User: The target is a DUF5678 domain-containing protein from Candidatus Bathyarchaeota.

Target sequence: MYVIITLHRESEIMDDSQILEILKRVEKDSRWLSENYEEIQSKYEGKIIAIKDSQIICEGNTMDEVLNKLEKKGENISFLLIESIPPKDVSFIL

Starting antibody Fv: VH: QVQLVQSGAEVKKPGSSVKVSCKASGYIFVPQDIHWVRQAPGQGLEWMGWIEINTGKKQYNEKFKGRVTITADKSTSTAYMELSSLRSEDTAVYYCAREENSQLYWGQGTTVTVSS VL: DIQMTQSPSSLSASVGDRVTITCKASQNIGSFLAWYQQKPGKAPKSLISSASNLVSGVPSRFSGSGSGTDFTLTISSLQPEDFATYFCQQYYGTPDTFGQGTKVEIK

Predicted complex (target, then binder):
């Protein structure tokens, strides 16, 4: 489970109310993911997904691929919820 | 299984326009990225642009900028590609393709013939 | 634009042969490469994404390898249904670009 929080870019300063609003959005999206996890895992097992406003807005096989697609879509990747979705039937053999 | 249904074949005169539709079967909440790709007879594939149906965000291949217009109707899950100022070299099969799970699902293609 | 150059343009092979098709990008595209199969009169069909990720439902005789600029599609034992034209596609940069295609024919 990844929340991408990038350090402030030099041209921009965030105040406390902006940070709080971002955290609220991430919390809402994390809850949405949790509530829909079985369906999402069934469709996206082994993939990486980006979530915004209770929607999957991008998916890919690698983090680099997802970040590239988000850049092409003009998304601000700061504070997006980006998740690596595990396979359902992963077994641990020792 | 994902199905994309494109509008029928068209025969056009040089200088006119063509508008091809691409209807996607309904989905609950997945991304709906629609790409437009054409293939001239005996030639390779040429990317024209894409649109995200839910937000209307889009990009064009610079080669077609000024002649191509890509739009979408979210309520019907339908994307459209309009190519204006048609030339004979625009004769091709025009495909829409939906990106899902890092792969493309292609429509059946729409043949556009531009002849004098 | 990122140019994609496929080799060979065509090849003749027999059922059971190992077939190798290459695709070279004009710049580093990481692993942002897909492979497609197209039969006459039909739309392309996805085989490989992310250079080496086998698409669900595609037979395991298909494999992809490479990263950066040099990529390979391999068919380990050619079957009658594999006679088709194969394309690579880069999706790292805008516009997306395709190789010119490799036609695989019956010998």

Model: All structures and binding outcomes here are computed predictions, not measurements.

User: The first round is L:N53Y, with H: and L: marking the binder's sequentially numbered heavy and light chains, and target residues unprefixed. In CDR-L2, L:Asn53 only grazes Lys47 and Asn61. Is binding diminished?

Model: No, it is predicted to be enhanced, and this variant becomes the template for further replacements. L:Tyr53 rests against Asn61 and Thr62, probably because its larger ring reaches a loop that asparagine hardly can.

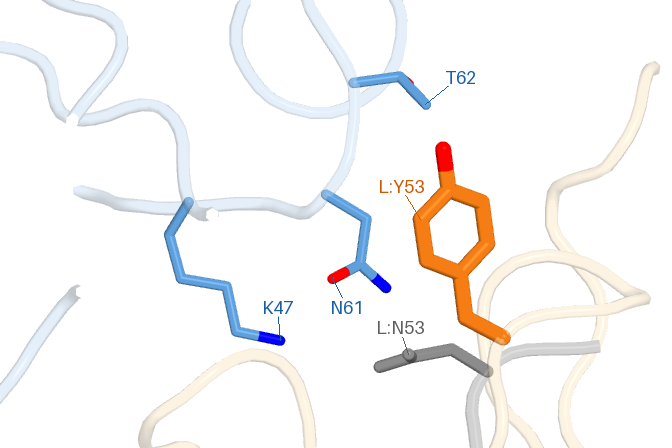
L:N53Y beside Lys47, Asn61 and Thr62, with the old side chain gray, the new one orange and target residues blue. Here and below, any dashes link polar atoms that lie close in one sampled model; only those that persist from model to model count as bonds in the text.

User: In CDR-H3, H:Glu99 forms a salt bridge with Lys69 but lies near the like-charged Glu59, while H:Ser102 hydrogen-bonds to Glu59 and Asn61. Should I prioritize H:E99I with H:S102Y?

Model: No, predicted binding falls sharply, so the template stays. No reliable pose emerges. Losing the charge pair or crowding the serine's site could be responsible.

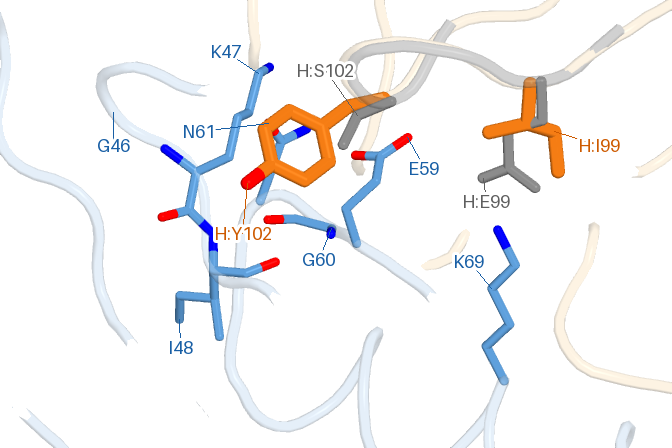
H:E99I and H:S102Y laid onto the template's pose, near Glu59, Asn61 and Lys69.

User: H:Tyr27 in CDR-H1 brushes Lys43, H:Glu52 in CDR-H2 pairs with Lys73, and H:Glu99 pairs with Lys69. Do H:Y27I, H:E52W and H:E99N together damage the interface?

Model: Yes, modelled binding suffers greatly, and they are dropped. H:Trp52 lies against Ile57, Lys73 and Glu75, while H:Ile27 and H:Asn99 make scant contact. The added surface probably cannot repay the loss of both salt bridges and another between H:Lys57 and Glu75.

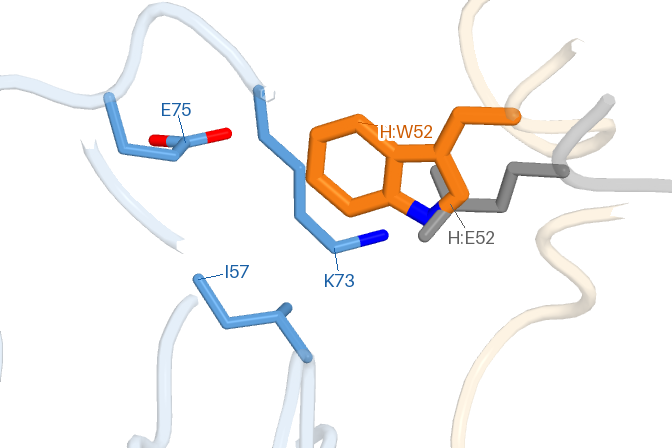
H:E52W with Ile57, Lys73 and Glu75.

User: H:Asn101 in CDR-H3 hydrogen-bonds to the Lys43 backbone and, through its own backbone, to Lys47 and Glu59. Say what H:N101W does to the interaction.

Model: Nothing notable; the predicted interaction holds, and the template stays. H:Trp101 leans on Lys47 and keeps the backbone bond to Glu59, so new packing may offset lost hydrogen bonds.

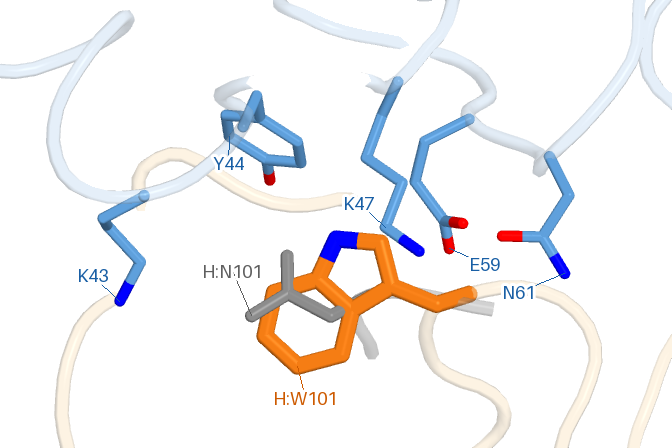
H:N101W with Lys43, Lys47 and Glu59.

User: The next round combines H:N101F at that position with H:V30G in CDR-H1, where H:Val30 touches Tyr44 and Ile56. Does this variant bind less or more avidly than the template?

Model: More avidly, by prediction, and it becomes the template. H:Phe101 packs against Tyr44, Lys47 and Glu59, with backbone bonds to Glu59 and Asn61. H:Gly30 makes little contact, but neighboring H:Phe29 gains a backbone bond to Lys43. Glycine may let the loop settle, or the new ring may help; their effects are not separated.

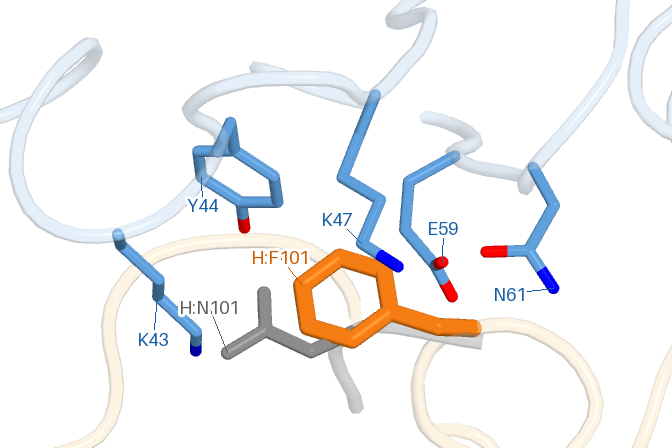
H:N101F with Tyr44, Lys47, Glu59 and Asn61.

User: H:Tyr27 now hydrogen-bonds to Glu39, and H:Phe101 sits as just described. Is binding diminished with H:Y27Q and H:F101S?

Model: No, it is predicted to be undiminished, and the template stands. H:Gln27 has no lasting contact, but H:Ser101 hydrogen-bonds to Lys47 and Glu59 and retains both backbone bonds. Polar contacts can apparently stand in for the ring.

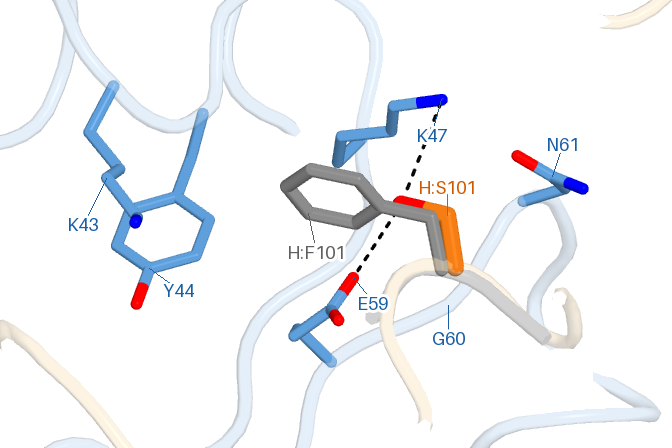
H:F101S with Lys47, Glu59 and Asn61.

User: H:Gln59 in CDR-H2 skims Lys72, H:Phe101 meets Tyr44, Lys47 and Glu59, and L:Phe32 in CDR-L1 covers Asp64, Glu65 and Asn68. Should I prioritize H:Q59W, H:F101W and L:F32Y together?

Model: No, set them aside; computed binding falls steeply. H:Trp59 touches Lys73 and bonds to the Lys72 backbone, H:Trp101 extends to Lys43, and L:Tyr32 bonds to the Asp64 backbone. Backbone bonds from H:101 to Asn61 and L:Tyr92 to Lys72 disappear, but the contacts do not explain so large a drop.

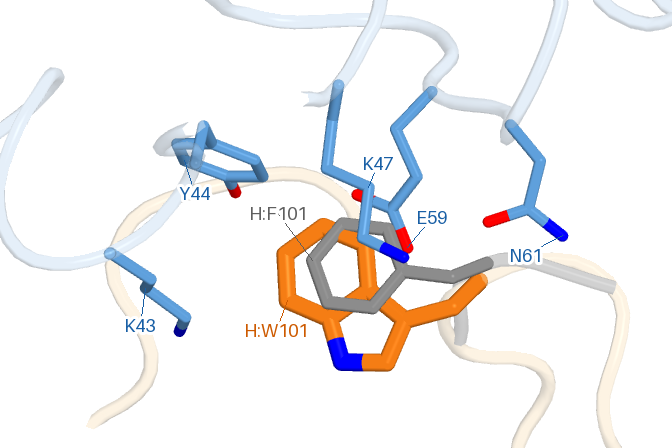
H:F101W with Lys43, Tyr44, Lys47 and Glu59.

User: Starting from those same two phenylalanines, do H:F101N and L:F32I damage the interface?

Model: No, binding is expected to hold, and the template is unchanged. H:Asn101 keeps the Lys47 contact and the backbone bond to Glu59, while L:Ile32 reaches only Asn68. New packing elsewhere, including L:Tyr92 against Asn68, may compensate.

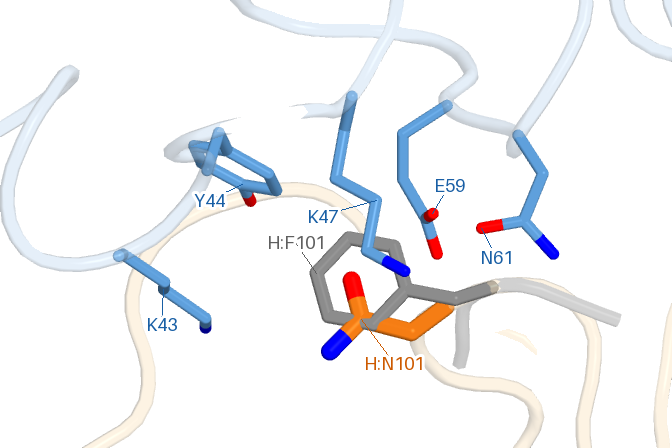
H:F101N with Tyr44, Lys47 and Glu59.

User: H:Asp33 in CDR-H1 pairs with Lys73, and L:Ser50 in CDR-L2 hydrogen-bonds to Asn61 and Glu65. L:Tyr91 in CDR-L3 both touches and hydrogen-bonds to Glu65. Say what H:D33E, L:S50K and L:Y91I do.

Model: They loosen the modelled interaction and are not kept. H:Glu33 preserves its bridge, L:Lys50 engages Thr62 and Asp64, and L:Ile91 retains only a backbone bond to Lys72. Glu65 loses two partners, which plausibly outweighs the new charge pairing.

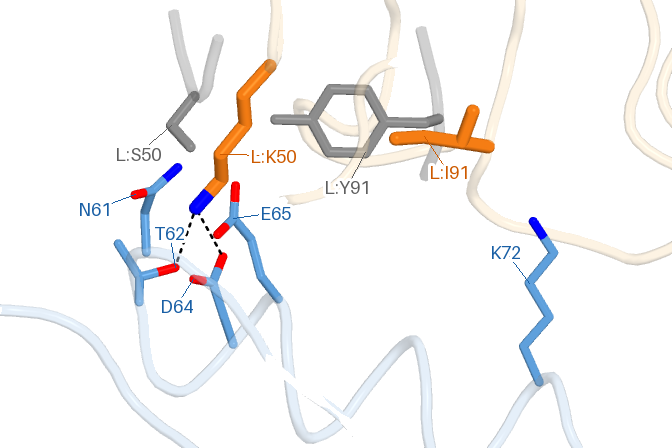
L:S50K and L:Y91I with Thr62, Asp64, Glu65 and Lys72.

User: The backbone of L:Tyr92 in CDR-L3 bonds to Asn68 and Lys72, and H:Gln59 hardly reaches Lys72. Does a variant with H:Q59W and L:Y92V bind less or more avidly?

Model: About equally in the predictions, so the template stays. L:Val92 keeps only the Asn68 bond, but Lys72 gains H:Trp59 and L:Asp96 as partners, perhaps an even trade. Tolerance of H:Trp59 here suggests that it alone does not explain the earlier steep drop.

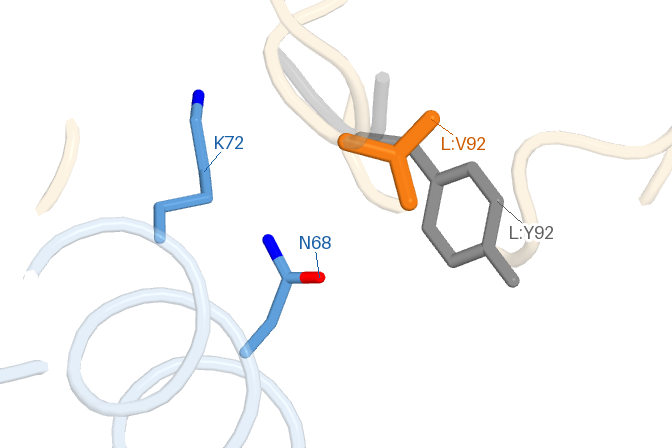
L:Y92V with Asn68 and Lys72.

User: In this template, H:Glu52 only grazes Lys73. Is binding diminished in the H:E52D variant?

Model: No, computed binding is about the same, and the template keeps glutamate. The shorter H:Asp52 forms a salt bridge with Lys73, and H:Trp50 gains contact with Lys72. The bridge may add little because Lys73 already pairs with H:Asp33.

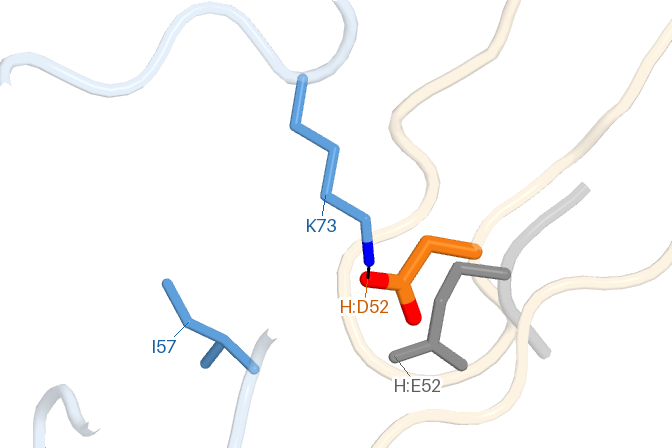
H:E52D with Ile57 and Lys73.

User: H:Pro31 in CDR-H1 rests on the strand residues Ile56, Ile57 and Glu59. H:Glu100 in CDR-H3 pairs with Lys43, and L:Phe32 covers Asp64, Glu65 and Asn68. Should I prioritize H:P31Y, H:E100N and L:F32R together?

Model: No, keep the template; predicted binding falls heavily. The variant cannot be placed with confidence, so its contacts are unknown. Tyrosine may crowd the strand, and asparagine cannot keep the salt bridge, but no single replacement can be blamed.

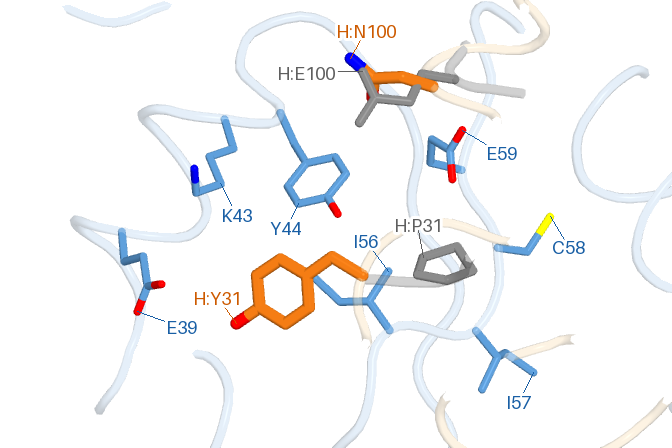
H:P31Y and H:E100N with Lys43, Ile56, Ile57 and Glu59.

User: H:Phe29 in CDR-H1 nestles among Trp32, Glu39, Ile40, Tyr44 and Ile56. H:Glu52 brushes Lys73, and H:Gln103 in CDR-H3 has no stable contact. Do H:F29L, H:E52D and H:Q103A damage the interface?

Model: No, they are predicted to benefit binding, and all enter the template. H:Leu29 gives up Trp32 but keeps the other contacts, H:Asp52 pairs with Lys73, and H:Ala103 stays uninvolved. H:Asp33 also gains a bridge to Lys69. Since H:E52D alone is neutral, the gain probably needs at least one of the others, perhaps through leucine fitting the hydrophobic patch more easily.

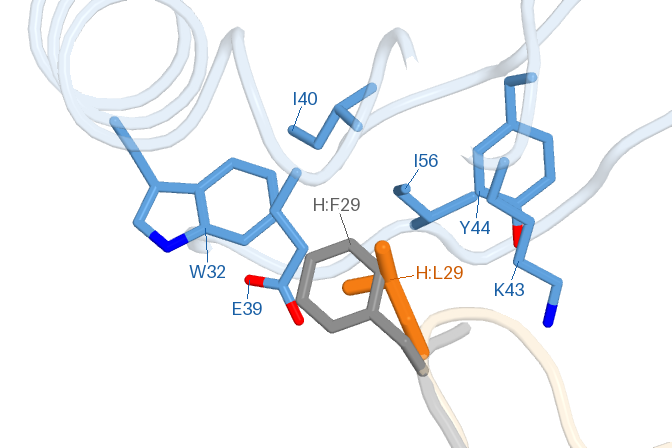
H:F29L with Trp32, Ile40, Tyr44 and Ile56.

User: L:Tyr91 still lies against Glu65 and hydrogen-bonds to it. Say what L:Y91H does.

Model: Nothing notable; the computed interaction holds, as does the template. L:His91 loses the packing but keeps the Glu65 hydrogen bond and the backbone bond to Lys72, suggesting that these matter more than ring size.

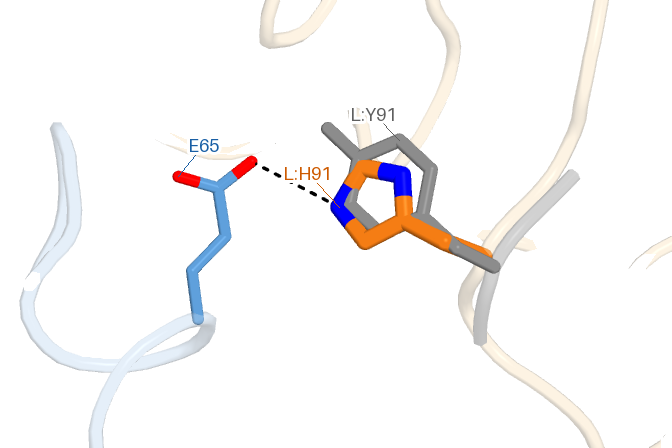
L:Y91H with Glu65.

User: H:Gln59 now rests against Lys72. Does the H:Q59L variant bind less or more avidly than the template?

Model: About equally, as modelled, so it is not adopted. H:Leu59 also touches Lys72, a contact that seems not to need a polar group. The bridge from H:Asp33 to Lys69 disappears without evident cost.

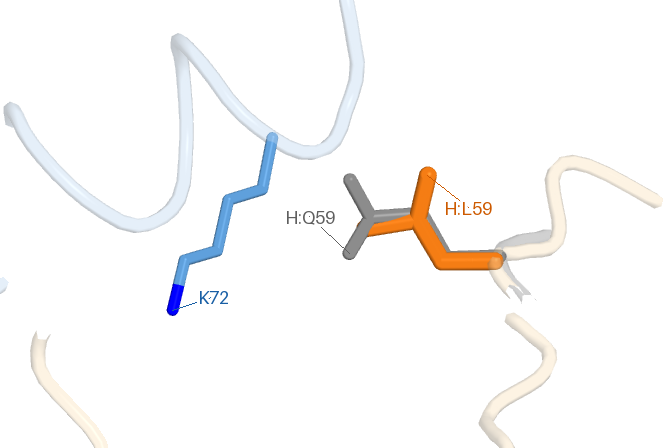
H:Q59L with Lys72.

User: Which design is best overall?

Model: The one carrying L:N53Y, H:V30G, H:N101F, H:F29L, H:E52D and H:Q103A. It is predicted to bind far better than the start, with a confidently modelled interface.

Final sequence: VH: QVQLVQSGAEVKKPGSSVKVSCKASGYILGPQDIHWVRQAPGQGLEWMGWIDINTGKKQYNEKFKGRVTITADKSTSTAYMELSSLRSEDTAVYYCAREEFSALYWGQGTTVTVSS VL: DIQMTQSPSSLSASVGDRVTITCKASQNIGSFLAWYQQKPGKAPKSLISSASYLVSGVPSRFSGSGSGTDFTLTISSLQPEDFATYFCQQYYGTPDTFGQGTKVEIK

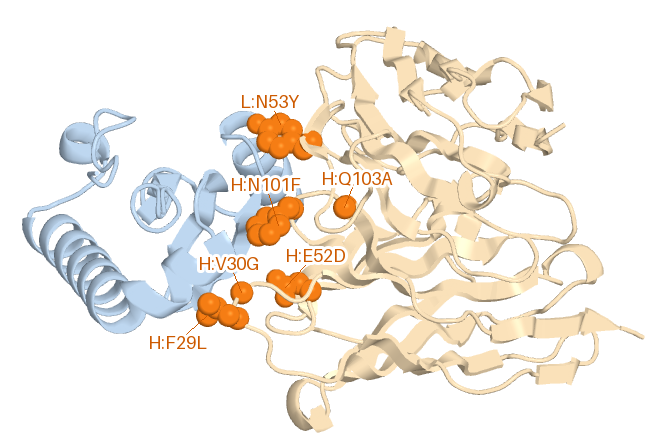
The final complex, with the target pale blue, the binder pale orange and side chains that differ from the start as orange spheres.

User: What does this target want from a binder?

Model: The predictions favor acids facing its lysines: H:Asp33, H:Asp52 and H:Glu99 around Lys69 and Lys73, and H:Glu100 at Lys43. They favor compact hydrophobic residues, H:Leu29 and H:Pro31 flanking H:Gly30, over Ile40, Tyr44, Ile56 and Ile57. On the light chain, they favor tyrosine at L:53 against Asn61, and hydrogen-bond donors for Glu65, namely serine at L:50 and tyrosine or histidine at L:91.

H:101 accepts varied side chains while its backbone holds Glu59, and H:59 is also permissive. The predictions argue against removing the CDR-H3 acids, enlarging H:31 or H:102, stripping Glu65 of partners, or enlarging H:59, H:101 and L:32 at once, though each warning rests on combined replacements.